# Designing an antibody against an XRE family regulator

The target is a bacterial transcriptional regulator of the XRE family, or possibly one domain of it. The binder is an antibody Fv.

Target sequence: MHLQSGETLRALMKQRGFSMARMGRYAGVSQSFIHRLCTGEKRSCKPRTAEHIAEALDVPVSLLFVLKESPTRGRNVHGSSTRKGSAA

Starting binder: VH: QVQLQQPGAELVMPGASVKLSCKASGYTFTKFSMHWVKQRPGEGLEWIGEIFPRRGVSNDNQKFKGKATLTVDKSSSTAYMQLSSLTSEDSAVYYCARQDYLGPPVAGLDYWGQGTSVTVSS VL: DIQMTQSPSSLSASLGGKVTITCKASQDIDSYLAWYQHKPGKGPRLLIHYASKLAPGIPSRFSGSGSGRDYSFSISNLEPVDIATYYCLQLQDLPTFGAGTKLELK

Predicted starting complex, target first:
Amino acid sequence: MHLQSGETLRALMKQRGFSMARMGRYAGVSQSFIHRLCTGEKRSCKPRTAEHIAEALDVPVSLLFVLKESPTRGRNVHGSSTRKGSAA
Amino acid sequence: QVQLQQPGAELVMPGASVKLSCKASGYTFTKFSMHWVKQRPGEGLEWIGEIFPRRGVSNDNQKFKGKATLTVDKSSSTAYMQLSSLTSEDSAVYYCARQDYLGPPVAGLDYWGQGTSVTVSS
Amino acid sequence: DIQMTQSPSSLSASLGGKVTITCKASQDIDSYLAWYQHKPGKGPRLLIHYASKLAPGIPSRFSGSGSGRDYSFSISNLEPVDIATYYCLQLQDLPTFGAGTKLELK
């Protein structure tokens, strides 16, 4: 899942009294991992981690994270026998 | 009324285990973490660990690894700490205390139990 | 672990006076620090959180300040009920207490 805004994450953590270390303990990741999410150096995490972060902040996951883009249409067209104009 | 109710005293034999309880009332149990703190006679406060009732996840002081185990029963809003392999060093007052998720930034341990005095008999 | 060095270990002061207690962290704790009052036979009482914010119902004669590694706690206009032991607690990482300061009145 992709974090929409590191600034929003940090702001909610401050509002809820979650230090980066405490959020790491809750979500099962390191303090460094949380720091990198807040700064934007890291923009993705496992769905389970995203769920735990959102749970700690008492917000919907969709407020903070979006699903990774699915490249299925582009890869399926290029990687299969159904080439553009020939297949389908 | 927020309350954290602890038994007043426990007398236990060396080498045994004891399970201390902390019954919470007056708030939503799963929206706050629960901490445990030790104080030996004439000594300061020592942090033991924290449990998050919603997930059942705990974070413990390495000093208490293998000594203290934190659990919760969400249906009864009760936190537990089991102390194992008791020695005279475990004779102390043990407090439970909650931490607010919804309060101001970096909320402290805002409500405390009155403590359970554990005496490990000789 | 983050160690908290609390000073002094004991204080003696007059009614109506002011005292100051300090805590120094072994590393930057970003103001994730609380102050507690502890009286025998009772659970500790939260006085200050986030280094400087008064807890609900705490009189303004209690105050806290500081940042980074260096924090101070003060009681002005001392009253007999202020006889207690006072502790800082850092909450930046795995929580750790200062050793405590025992306050007595002259």

The site spans helices and loops, with basic R22 and R25, aromatic F18 and Y26, and acidic E55 and D58. Target residues have no prefix, while H: and L: mark the heavy and light chains, each numbered sequentially. Every structure and outcome here is a model's prediction, unverified by experiment.

## Round 1

H:R54 salt-bridges D58, H:N59 meets R25, H:Y101 meets F18, and H:A107 has no steady partner. Would you expect H:R54Y, H:N59S, H:Y101I and H:A107L to loosen the hold?

No, the predicted hold is about the same, so the starting design remains the running best. The D58 bridge goes, perhaps offset by H:L107 reaching G17.

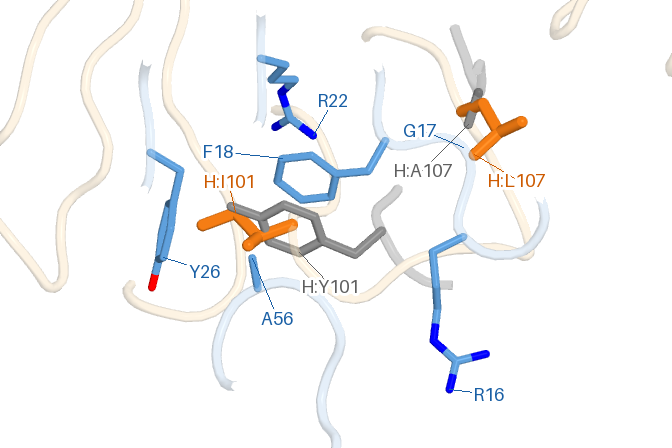
H:Y101I and H:A107L near G17, F18 and Y26, with old side chains gray, new ones orange and target residues blue. Each close-up shows one of several predicted models, with close polar atoms joined by dashes; the text follows the consensus of the predictions, so the two can differ.

## Round 2

H:Y101 rests on F18, and H:L102 grazes R16. Suppose H:Y101L and H:L102F are present. Is the binder poorer?

No, it is predicted to be about as good, and neither is kept. H:F102 covers E55, A56 and D58, but H:F52 leaves F18, possibly an even trade.

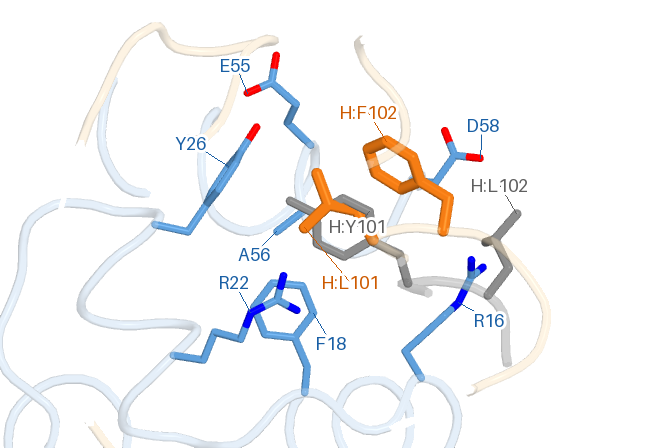
H:Y101L and H:L102F near F18, E55, A56 and D58.

## Round 3

H:S33 hydrogen-bonds R22, H:R55 engages Y26, H52 and E55, H:D100 lacks a steady partner, and L:L94 touches R25. What happens with H:S33D, H:R55S, H:D100N and L:L94I?

Predicted binding stays put, as does the running best. H:D33 bridges R22 in place of H:E50, while H:S55 disengages. The contacts do not explain why this costs so little.

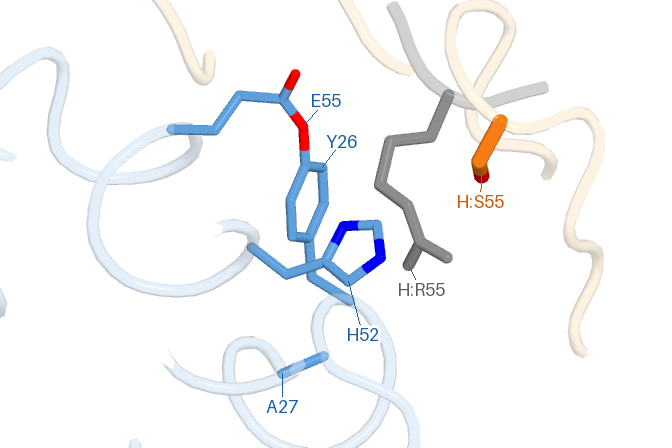
H:R55S near Y26, H52 and E55.

## Round 4

H:K31 bridges D58, and L:Q92 bonds to S19 through its backbone. Would you expect H:K31R and L:Q92N, together with H:Y101L and H:L102F at the F18 and R16 contacts, to loosen the hold?

No, the modelled hold tightens, and all four carry forward. H:L101 lies against F18 and Y26, and H:F102 against E55, A56 and D58. H:R31 only brushes D58, and L:N92 keeps the backbone bond. Since the round 2 pair alone was neutral, the other substitutions probably contribute, individually or in combination.

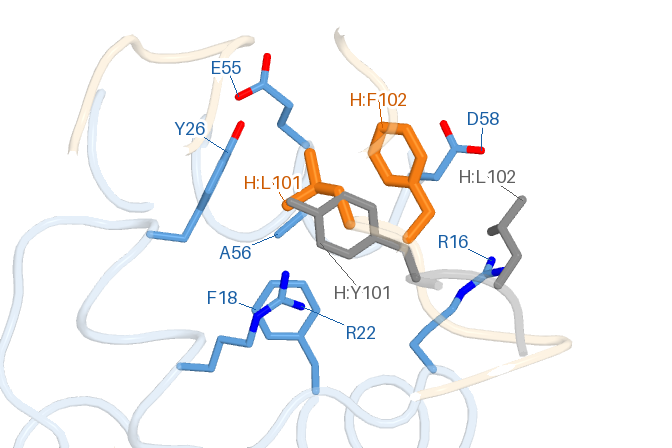
H:Y101L and H:L102F beside F18, Y26, A56 and D58.

## Round 5

H:F52 sits against R22 and Y26, and H:G103 skims R16. Suppose we have H:F52V and H:G103V. Is the binder poorer?

Yes, far poorer by prediction, so both are dropped. H:V103 meets R16, but H:V52 loses R22 and H:L101 leaves F18. Valine may be too short to replace the ring, or may strain the loop where glycine was.

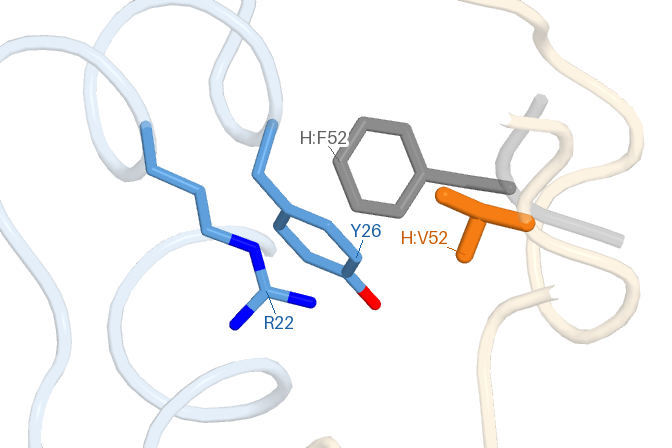
H:F52V near R22 and Y26.

## Round 6

H:D100 only grazes R22. What does H:D100A do to binding?

Predicted binding increases, giving a new running best. The H:A100 backbone hydrogen-bonds R22, H:L101 reaches A56, and H:A107 reaches G17. Removing a carboxylate that had no firm target partner likely lets the loop settle better.

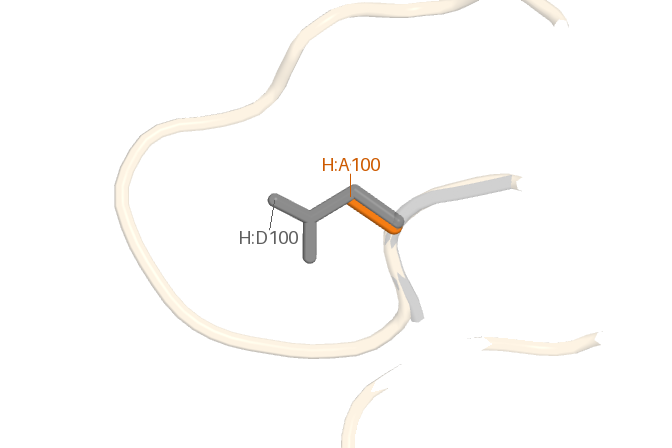
H:D100A, with no target residue close enough to draw.

## Round 7

H:R54 now bridges E55, and H:L101 touches F18, Y26 and A56. Would you expect H:R54H and H:L101H to loosen the hold?

Yes, the computed hold loosens, and neither stays. The histidines hydrogen-bond E55 and the A56 backbone, respectively. That apparently cannot repay the lost salt bridge and the packing surrendered by positions H:101 and H:102.

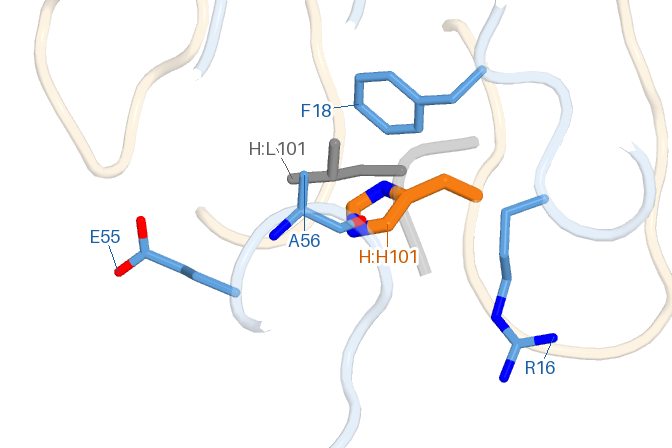
H:L101H near F18, E55 and A56, with the old binder laid onto the new pose.

## Round 8

H:R31 now bridges D58, and H:L101 nestles among F18, Y26 and A56. Suppose H:R31K and H:L101F are present. Is the binder poorer?

Yes, it is predicted to be poorer, and both are discarded. H:K31 hardly reaches D58, and H:F101 misses A56. Arginine's reach or leucine's shape may suit this pose better.

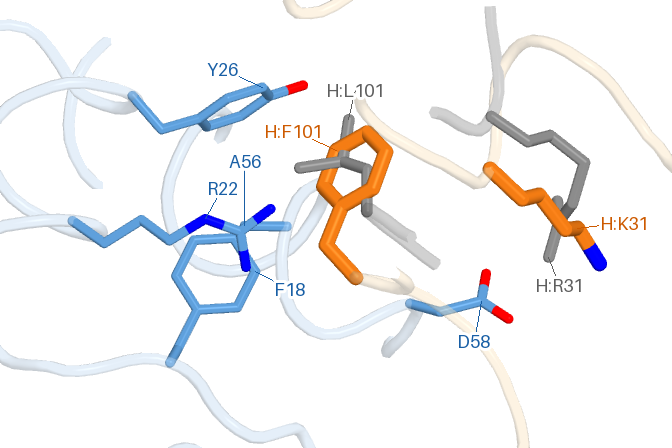
H:R31K and H:L101F near F18, Y26, A56 and D58.

## Round 9

H:E50 forms salt bridges with R22 and R25. What happens with H:E50L?

Predicted binding falls sharply, so glutamate stays. Leucine only brushes R22, and contacts with G17 and A56 fade. This lone substitution suggests that the arginines need a negative charge here.

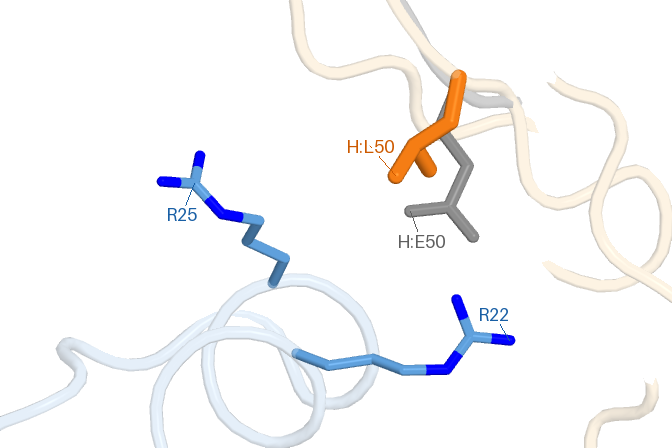
H:E50L near R22 and R25.

## Round 10

H:P105 touches R16, while L:Y32 lines G17, F18 and S19 and hydrogen-bonds the F18 backbone. Would you expect H:P105R and L:Y32W to loosen the hold?

Yes, the modelled hold weakens, and the running best stands. H:R105 bonds to the R16 backbone, while L:W32 keeps the packing but loses the hydrogen bond. The missing hydroxyl, or added positive charge beside R16, could be responsible.

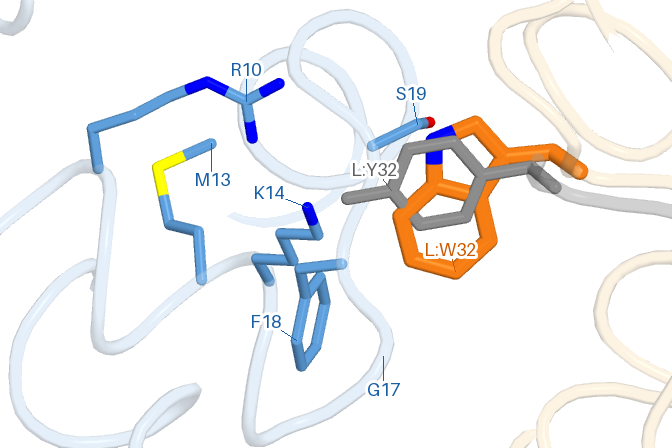
L:Y32W near G17, F18 and S19.

## Round 11

H:S58 has no steady target contact, and H:A107 touches G17. Suppose we make H:S58A and H:A107T. Is the binder poorer?

No, it is predicted to be better, and both are kept. H:T107 still touches G17, and H:A58 remains uninvolved. With no contact gained, the reason is unclear.

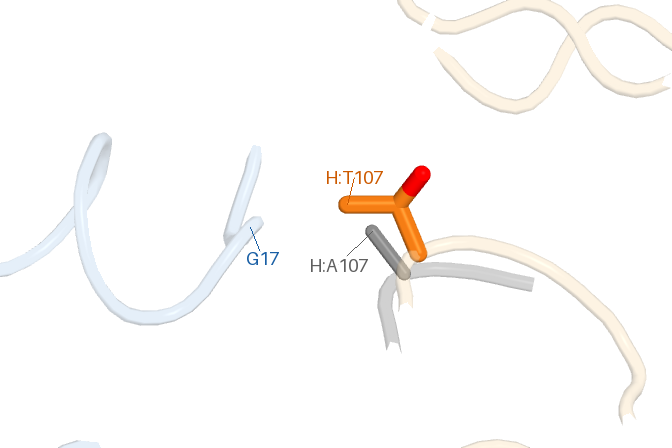
H:A107T beside G17.

## Round 12

H:P53 makes no steady target contact, while H:Q99 lies against R22 and hydrogen-bonds it. What happens with H:P53I and H:Q99M?

Predicted binding increases, and this becomes the running best. H:M99 rests on R22, while H:I53 stays off the target. R22 loses its polar links to H:33, H:50 and H:99, so the contacts leave the gain unexplained, though methionine may suit arginine's hydrocarbon stem.

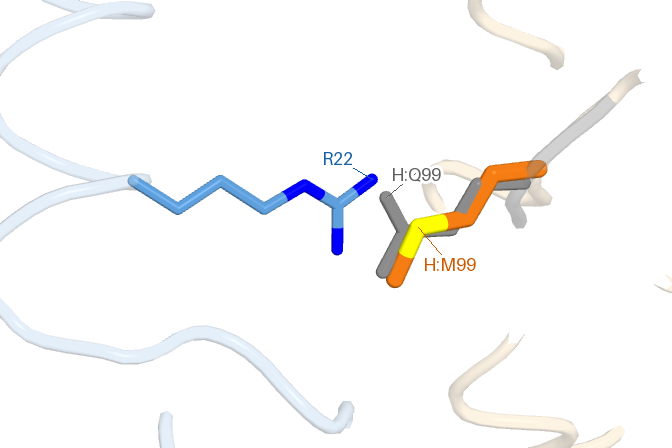
H:Q99M beside R22.

## Round 13

H:E50 bridges R25, H:F52 covers R25 and Y26, H:N59 touches R25, and H:L101 touches Y26. Would you expect H:E50W, H:F52D, H:N59Q and H:L101N to loosen the hold?

Yes, the predicted loss is large, and all are rejected. The model cannot place this binder reliably, so its contacts are unknown. Removing both the acid at H:50 and the hydrophobic cover for Y26 is a plausible cause.

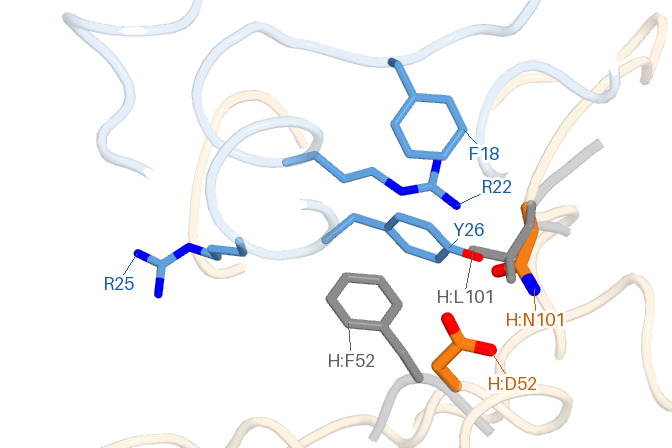
H:F52D and H:L101N with R22, R25 and Y26.

## Round 14

H:R55 packs against and hydrogen-bonds H52 and Y26, the latter at its backbone, while L:Y50 grazes K14. Suppose H:R55A and L:Y50V are present. Is the binder poorer?

Yes, it is predicted to be poorer, and neither is retained. Both new residues lose touch with the target. The arginine seems the greater loss, but its removal was tolerated in round 3, so context may matter.

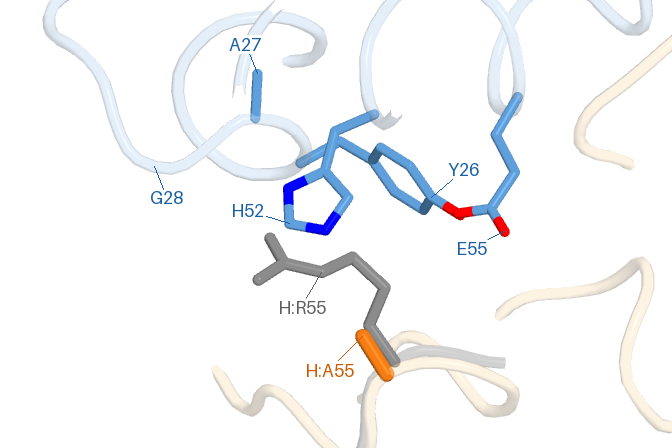
H:R55A near Y26, H52 and E55.

## Round 15

H:V57 skims R25, and H:G103 skims R16. What happens with H:V57L and H:G103S?

Predicted binding barely moves, leaving the running best unchanged. H:L57 brushes R25 and Y26, and H:S103 hydrogen-bonds R16. That bond may merely replace one with water.

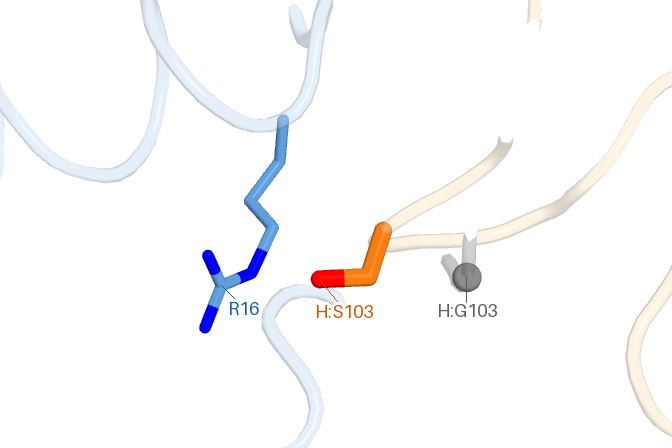
H:G103S beside R16.

## Round 16

H:F52 covers R25 and Y26, H:R54 bridges E55, H:M99 rests on R22, and the L:N92 backbone bonds to S19. Would you expect H:F52S, H:R54N, H:M99E and L:N92I to loosen the hold?

Yes, the computed hold is far looser, and all are dropped. H:E99 bridges R22 and L:I92 keeps the backbone bond, but H:S52 loses R25 and H:N54 trades its salt bridge for hydrogen bonds. The lost ring is a suspect, though no substitution is isolated.

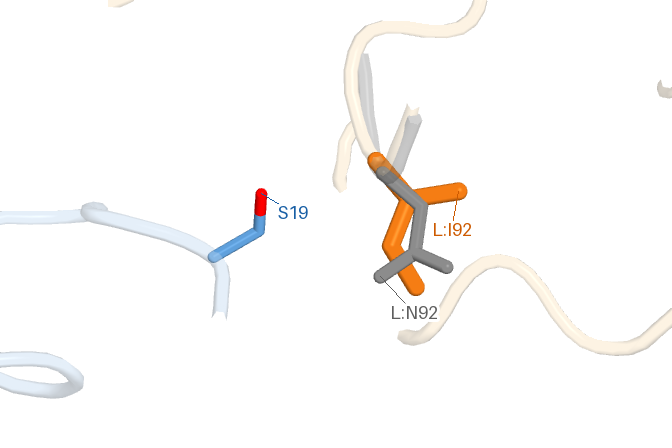
L:N92I beside S19.

## What this target wants

The best design comes from round 12, with a confidently modelled interface and far better predicted binding than the start. It carries H:K31R, H:P53I, H:S58A, H:Q99M, H:D100A, H:Y101L, H:L102F, H:A107T and L:Q92N.

Final binder: VH: QVQLQQPGAELVMPGASVKLSCKASGYTFTRFSMHWVKQRPGEGLEWIGEIFIRRGVANDNQKFKGKATLTVDKSSSTAYMQLSSLTSEDSAVYYCARMALFGPPVTGLDYWGQGTSVTVSS VL: DIQMTQSPSSLSASLGGKVTITCKASQDIDSYLAWYQHKPGKGPRLLIHYASKLAPGIPSRFSGSGSGRDYSFSISNLEPVDIATYYCLQLNDLPTFGAGTKLELK

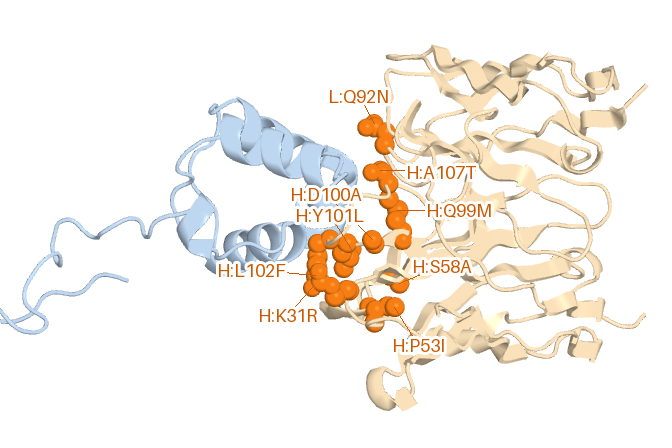
The final complex, with the target pale blue, the binder pale orange and side chains changed from the start as orange spheres.

The predictions favor matching charges: acids at H:50 and L:93 for R25 and at L:30 for R10 and K14, with arginines at H:31 for D58 and H:54 for E55. They also favor hydrophobic cover, with H:F52 on R25 and Y26, H:M99 on R22, H:L101 on Y26, and H:F102 on A56 and D58. H:R55 and L:Y32 add hydrogen bonds to the target's backbone, while a small alanine at H:100 accompanies a backbone bond to R22.

The clearest evidence, from lone substitutions, supports glutamate at H:50 and alanine over aspartate at H:100. The predictions argue against losing that glutamate and, less directly, against shrinking H:F52 or making H:101 polar, since those changes always came with others. An extra hydrogen bond or salt bridge does not by itself promise better predicted binding.